# Reshaping a nanobody against a Granulibacter protein

The target is a secreted protein from Granulibacter bethesdensis, possibly just one domain of it.

Target sequence: MTLTRHVLPAFVAGLFSIGVAQAADAPSAIPAPTADMKAVRLAAANQLGVLEYCQSRGDISAETLDIQRKIIAMLPPPADAGEAAAEQTGKGGTVSMGGQTISIEDAAKRQQTTPTALCKQMETMLKQNMAQMNSQMNGLKK

Starting nanobody: QVQLQESGGGLVQAGGSLRLSCAASGNIFSLYSMGWYRQAPGKEREFVAAIDFGVFPFYADSVKGRFTISRDNAKNTVYLQMNSLKPEDTAVYYCASLYSGYWGQGTQVTVSS

Modelled complex:
């Protein structure tokens, strides 16, 4: 018996179908707000990955990544085992929130803009958030 | 601790527009993933819109093309611009921090036919 390739089904990569299906149906899957720190940590890790994707494209500075790393460092412990995978998903340019996903390319297409423009908007927002947080902290350091 | 305060609700005729505001205070993390839910009398609370990382909007199918979520980081405020309002949009609208589990008190939107 040639036992070749039942393996062929392996690339079946059927594993791939996973992410794609989720990207097709976003609206009703966003969960109700929770105090679930696991979800918070996974989202923050994915966001770091998305910023890394943007930086690898040359759209944002490496210093912007440090801002997100500081935000993650402020989260209550413990870290979640899924954070590395969430970050890796973001490095591929996939935004993940509440079980829903969208690629930066698809988001840009739907908004009739470019991935570069979205990346720069993320950088601008992150810098503004950090500047505001620093101002509040300076007001507390009397 | 995080506080969310909605405003901008009211009575409006069908086809009209309203802009809801959600002022957030507390730690910065609650500002990354904000959303809007609504609850009509006798119905379950349902998702309306969310903005992830301040730039990635997600919408319920029933509001796509009519509602726009946006964020003003300088004001720590999330907006929901509601255009082409219909009587079925009548509900209490809640602002929420999607990952921190905080809800606002809600603001009533009433759309008369």
């Amino acid at each position: 018996m040639t036992l070749t390739r039942h393996v062929l089904p392996a690339f079946v990569a059927g594993l791939f179908s996973i992410g794609v299906a989720q990207a097709a149906d976003a609206p009703s899957a966003i969960p109700a707000p929770t105090a679930d720190m696991k979800a918070v940590r996974l989202a923050a890790a994915n966001q770091l990955g998305v910023l890394e994707y943007c930086q690898s494209r040359g759209d944002i500075s490496a210093e912007t990544l440090d801002i997100q790393r500081k935000i993650i460092a402020m989260l209550p412990p413990p870290a979640d085992a899924g954070e590395a995978a969430a970050e890796q998903t973001g490095k591929g340019g996939t935004v993940s929130m509440g079980g829903q996903t969208i690629s930066i390319e698809d988001a840009a297409k739907r908004q009739q803009t470019t991935p570069t423009a979205l990346c720069k908007q993320m950088e601008t927002m992150l810098k503004q958030n950090m500047a505001q947080m620093n101002s509040q902290m300076n007001g507390l350091k009397k | 601790q995080v506080q969310l305060q909605e405003s901008g609700g009211g009575l409006v005729q069908a086809g009209g527009s309203l802009r809801l505001s959600c002022a957030a205070s507390g730690n910065i993390f609650s500002l990354y993933s904000m959303g809007w839910y609504r609850q009509a009398p006798g119905k379950e609370r349902e998702f309306v819109a969310a903005i992830d990382f301040g730039v990635f909007p997600f919408y319920a199918d029933s509001v796509k093309g009519r509602f726009t979520i946006s964020r003003d980081n300088a004001k720590n405020t999330v907006y929901l611009q509601m255009n082409s309002l219909k009587p079925e949009d009548t509900a209490v609208y809640y602002c929420a921090s999607l990952y921190s589990g905080y809800w606002g008190q809600g603001t009533q939107v009433t759309v008369s036919s």

Numbering is sequential along each chain, with no antibody scheme. The structures are models, and every gain, loss or tie in binding is computed rather than measured.

The nanobody starts with all three loops engaged. CDR1 lies against target helices around I71 and N129. CDR2 sets F53 against target L51, M122 and L126, while F56 and F58 reach the target strands carrying V95, M97 and I102. CDR3 meets the target from P33 to A43. Each step is compared with the parent, the best design so far.

## 1. What does F58Q do?

Prediction: It ranks worse, and the parent stays. In CDR2, F58 rests against target I30, M97 and I102. With glutamine, the binder cannot be placed reliably, suggesting that a polar amide is a poor substitute on this greasy patch.

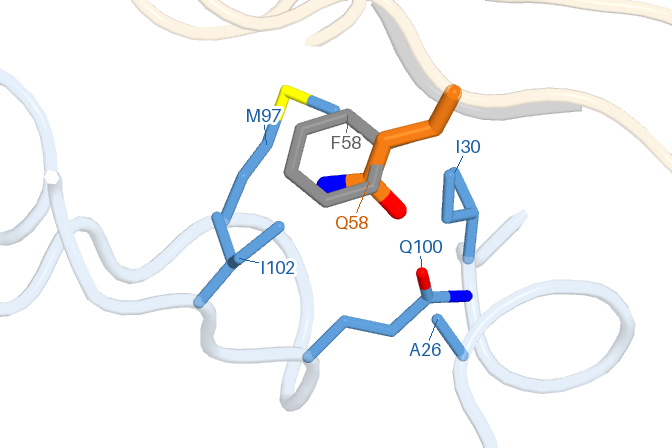
F58Q overlaid on the parent's pose near target I30, M97 and I102, with the old side chain gray, the new one orange and target residues blue. Here and below, any dashes link polar atoms that lie close in one sampled model; some don't hold up in repeat predictions, and the text doesn't count them.

## 2. How does Y32N/S33N fare?

Prediction: The pair ranks better and becomes the parent. In CDR1, N32 only brushes target N129, giving up the tyrosine's contacts with Q47 and L126 and its hydrogen bond to Q68. N33 sits more firmly on target M97 than serine does. As the binder moves, its A50 gains target M97 and its F58 gains V95. Closer strand contact may outweigh the losses, but neither change can be credited alone.

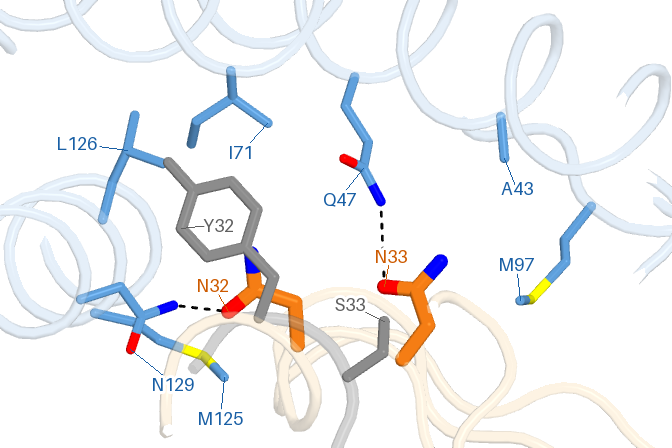
Y32N/S33N among target Q47, M97, L126 and N129.

## 3. What happens with P57S?

Prediction: It probably ranks worse, so it is left behind. This CDR2 proline grazes target Q111, and serine grazes R110 instead. Such faint contacts explain little, though proline may help hold the loop's shape.

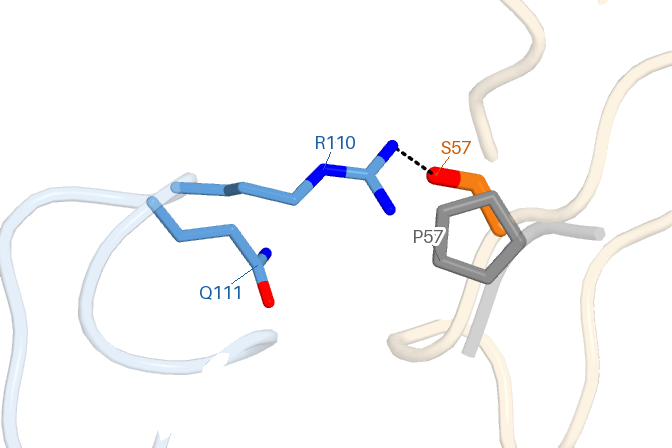
P57S beside target R110 and Q111.

## 4. Where does F53A/G101L land?

Prediction: It ranks far worse and is dropped. No dependable binding position emerges. Alanine removes the CDR2 ring lying against target Q47, M122 and L126, while leucine adds bulk where CDR3 skims target T34 and A35. Losing the ring is a plausible cause, but the pair cannot prove it.

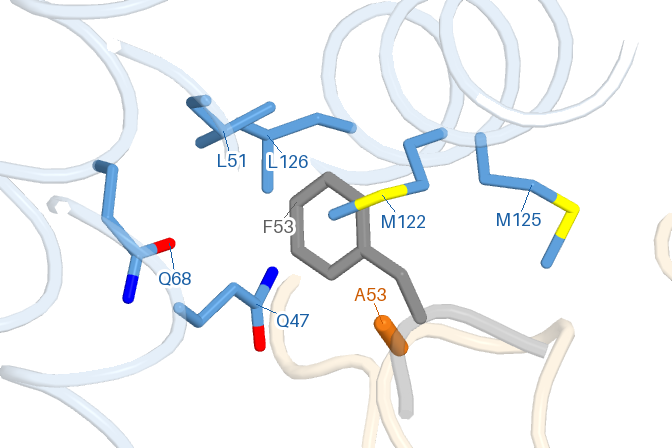
F53A near target Q47, M122 and L126.

## 5. How does V55H/G101K compare?

Prediction: The pair ranks far worse, leaving the parent in place. V55 in CDR2 touches target L118 and Q121, and its backbone hydrogen-bonds to Q111. The variant has no convincing placement. Histidine may fit that spot poorly, or lysine's charge may be unwelcome in CDR3.

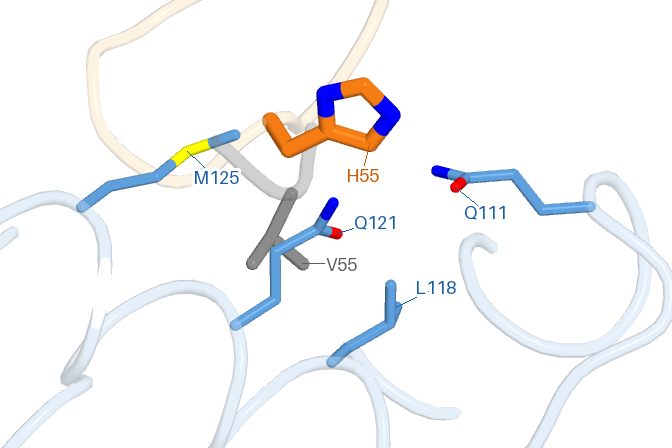
V55H near target Q111, L118 and Q121.

## 6. What comes of N27K/D52N?

Prediction: This variant ranks worse and is set aside. Position 27 in CDR1 stays peripheral, near target Q136. In CDR2, N52 keeps aspartate's hydrogen bond to target Q47 and adds M97, while F58 loses target V95. These trades do not clearly explain the decline.

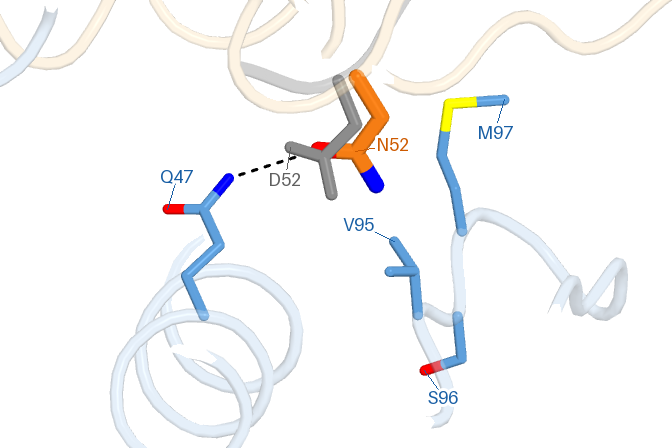
D52N beside target Q47, V95 and M97.

## 7. What is the effect of I28T/G101L?

Prediction: The pair ranks better and takes over as parent. In CDR1, threonine loosens the contact with target N129. In CDR3, L101 replaces glycine's glancing touch by nestling against target A32, M37 and V40, with a backbone hydrogen bond to A32. The repositioned binder also brings F29 to target M74 and Y99 to A44, and N32 bonds to target Q68. Covering nonpolar surface with leucine is an appealing explanation, although threonine may contribute.

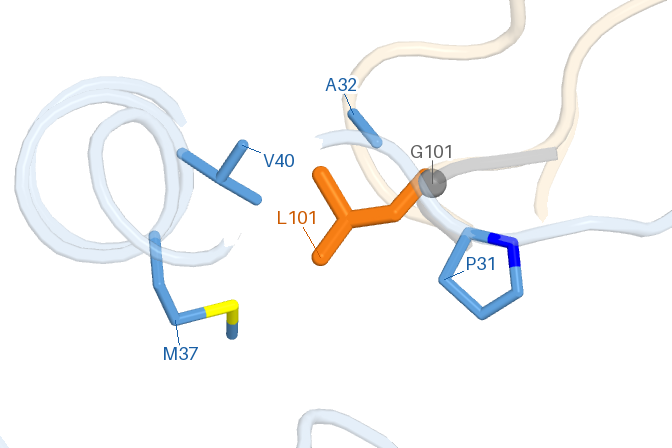
G101L near target A32, M37 and V40, with the old binder overlaid on the new pose.

## 8. How does F53Y/Y99M turn out?

Prediction: It ranks far worse, and the parent holds. In CDR2, Y53 trades target L51 for M125. In CDR3, M99 keeps only target A44, losing the tyrosine's contacts with V40, Q47 and I71, including the hydrogen bond to Q47. The missing ring could be responsible, as could the new hydroxyl among mostly nonpolar neighbors.

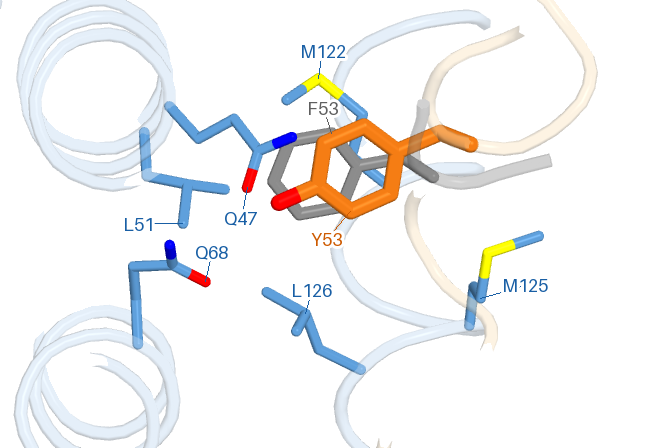
F53Y among target Q47, L51, M122, M125 and L126.

## 9. What about T28I/Y99S?

Prediction: The combination ranks worse and goes no further. Isoleucine returns to CDR1 and leans on target N129 and Q132, but serine in CDR3 makes no lasting contact. It is probably too short to span target V40, A44 and I71 as tyrosine does.

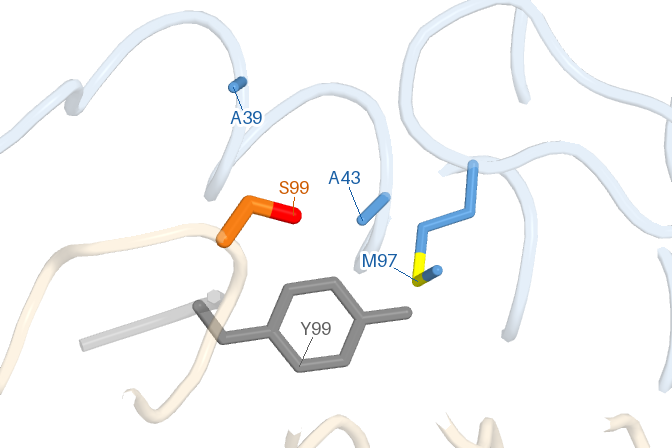
Y99S near target A39, A43 and M97, with the old binder overlaid on the new pose.

## 10. How does N32D/A50I perform?

Prediction: It ranks worse, so neither change is kept. N32 in CDR1 hydrogen-bonds to target Q47 and Q68, whereas D32 disengages. Aspartate's charge and inability to donate a side-chain hydrogen bond may matter. The larger I50 in CDR2 also swaps target M97 for I30, so the cause remains open.

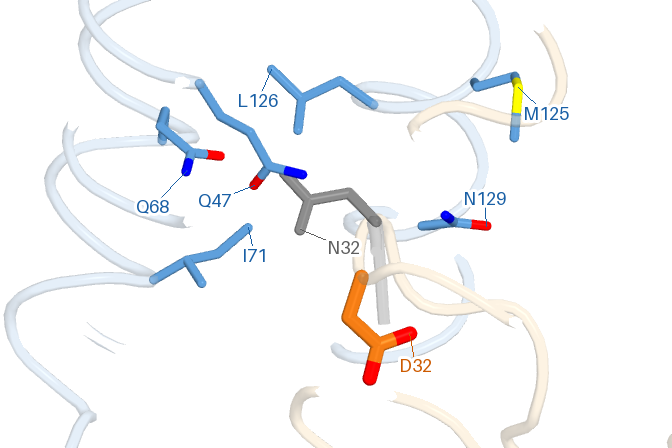
N32D near target Q47 and Q68.

## 11. What follows from F29I?

Prediction: It ranks about the same, and the parent keeps F29. In CDR1, isoleucine retains target I71, M74, M130 and M133 but loses I67 and K70. Neighboring T28 gains hydrogen bonds to the target backbone, while N32 loses its bond to target Q68. This hydrophobic patch seems to accept a branched side chain too.

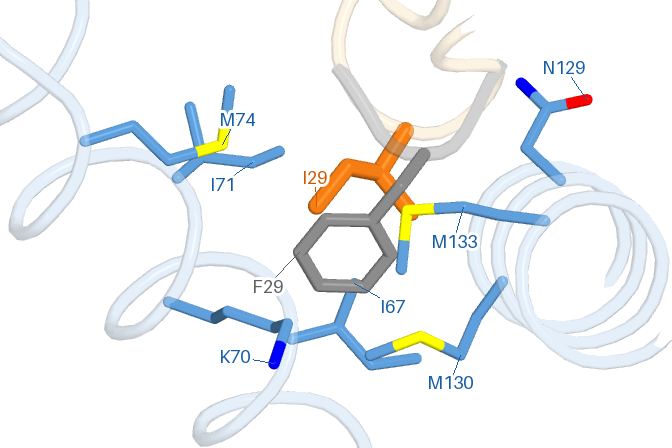
F29I among target I67, K70, I71, M74, M130 and M133.

## 12. Where does G54V/L98E stand?

Prediction: Ranking far worse, it is discarded. G54 in CDR2 lies just within reach of target M125, as L98 in CDR3 does of V40. The variant finds no reliable fit. Valine may strain a loop that needs glycine, or glutamate may put charge against nonpolar surface.

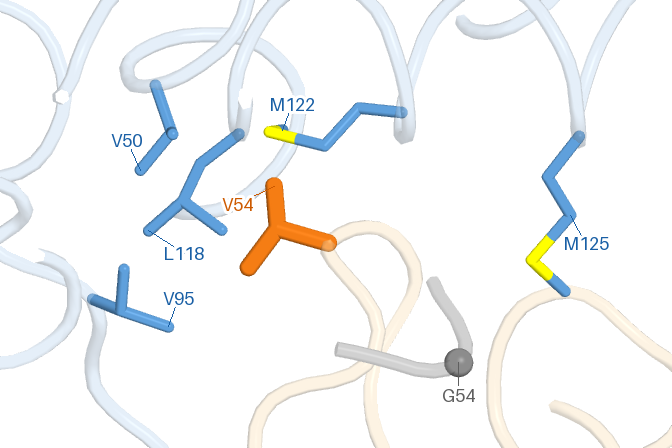
G54V overlaid on the parent's pose near target L118, M122 and M125.

## 13. What does T28Y/F58V bring?

Prediction: It ranks far worse, and the parent is unchanged. The model cannot settle on a complex. Tyrosine adds bulk at CDR1's light contact with target N129, Q132 and Q136. Valine removes the CDR2 ring covering target V95, M97, Q100 and I102, a likely cost given step 1.

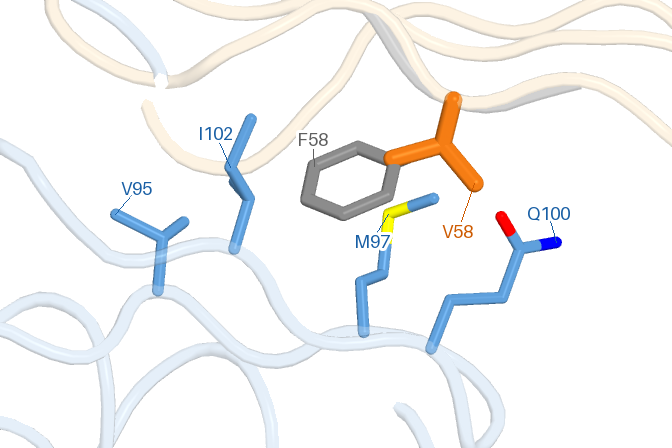
F58V overlaid on the parent's pose near target V95, M97, Q100 and I102.

## 14. How does V55M/P57Q do?

Prediction: This pair ranks far worse and is not retained. Both changes sit in CDR2 near target Q111, and the resulting placement is uncertain. Methionine may crowd valine's spot beside target L118 and Q121, while losing proline may loosen the loop.

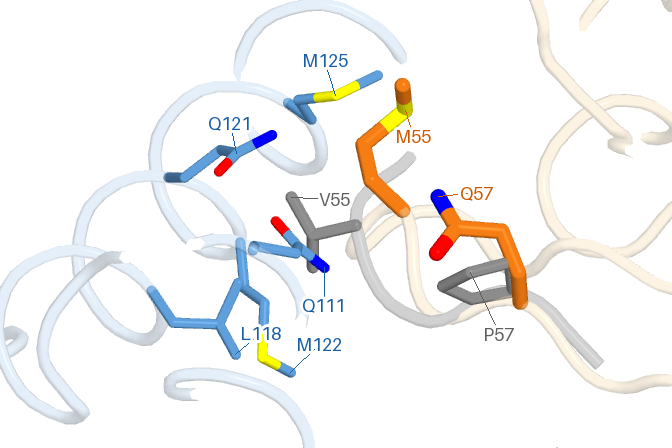
V55M/P57Q near target Q111, L118 and Q121.

## 15. What happens with D52R?

Prediction: It ranks worse, so D52 remains. This CDR2 aspartate hydrogen-bonds to target Q47. Arginine instead bonds to target N46 and the backbones of A43 and S96. As the binder moves, F29 loses target M74, F53 loses L51 and N32 loses Q68. The long side chain seems to win its bonds at the expense of the wider fit.

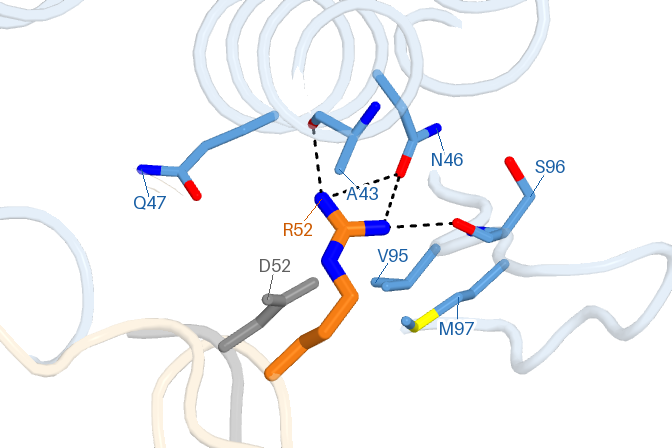
D52R among target A43, N46, Q47 and S96.

## 16. How does F58M fare?

Prediction: Methionine ranks far worse, and the parent keeps F58. The new CDR2 side chain still meets target M97 and Q100 but loses V95 and I102. Hydrophobicity alone appears insufficient, as these strands seem to favor a broad, flat ring.

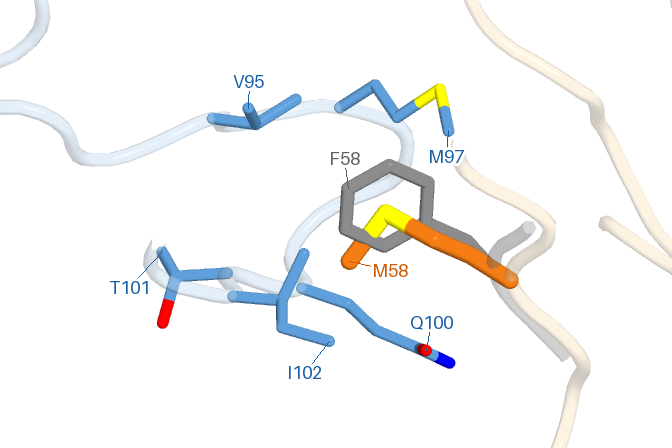
F58M beside target V95, M97, Q100 and I102.

## 17. What does F53G do?

Prediction: It ranks far worse and is dropped. Glycine in CDR2 loses target L51 and L126 and only skims Q47 and M122. The hydrogen bonds from D52 to target Q47 and from N32 to target Q68 also vanish. The ring apparently both fills this site and steadies its neighbors.

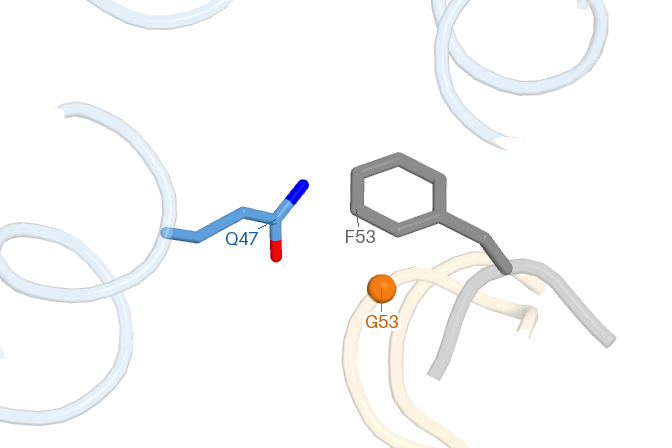
F53G near target Q47, with the old binder overlaid on the new pose.

## 18. What is the effect of Y99F?

Prediction: It ranks better and becomes the parent. Without the hydroxyl, this CDR3 residue gives up target V40 and the hydrogen bond to Q47. Its ring keeps contact with target A44, Q47 and I71 and adds A43, while L101 reaches target P76. The ring's fit seems to matter more than that bond.

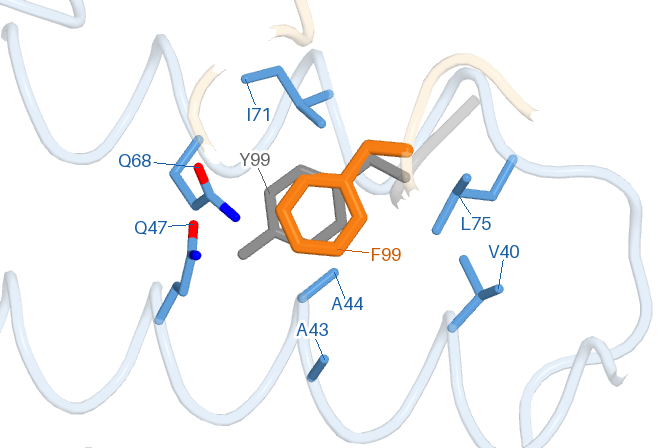
Y99F among target V40, A43, A44, Q47 and I71.

## What this target wants

The best design carries I28T/Y32N/S33N/Y99F/G101L. It ranks far better than the start, with a confidently predicted interface.

Final sequence: QVQLQESGGGLVQAGGSLRLSCAASGNTFSLNNMGWYRQAPGKEREFVAAIDFGVFPFYADSVKGRFTISRDNAKNTVYLQMNSLKPEDTAVYYCASLFSLYWGQGTQVTVSS

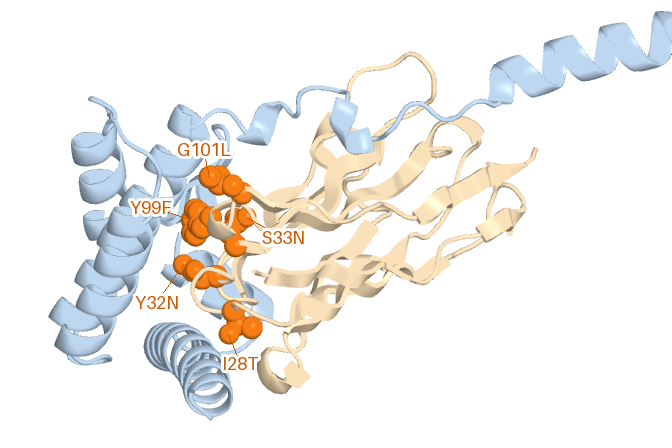
The final complex, with the target pale blue, the binder pale orange and side chains that differ from the start as orange spheres.

The predictions favor phenylalanine at three binder positions: F53 against target L51, M122 and L126, F58 across the strands from V95 to I102, and F99 between A44 and I71. F56 also makes broad contact, though no step tests it. Position 29 accepts phenylalanine or isoleucine against target I71, M74, M130 and M133.

Around these, the models favor compact polar residues, with N32 bonding to target Q47 and Q68 and D52 to Q47, plus L101 against target M37, V40 and P76. The evidence for N32 and L101, as for T28 and N33, comes only from paired changes.

The predictions argue against removing the rings at 53, 58 and 99, or putting arginine at 52. More tentatively, they discourage altering G54, V55 and P57 or adding charge at 32, 98 and 101.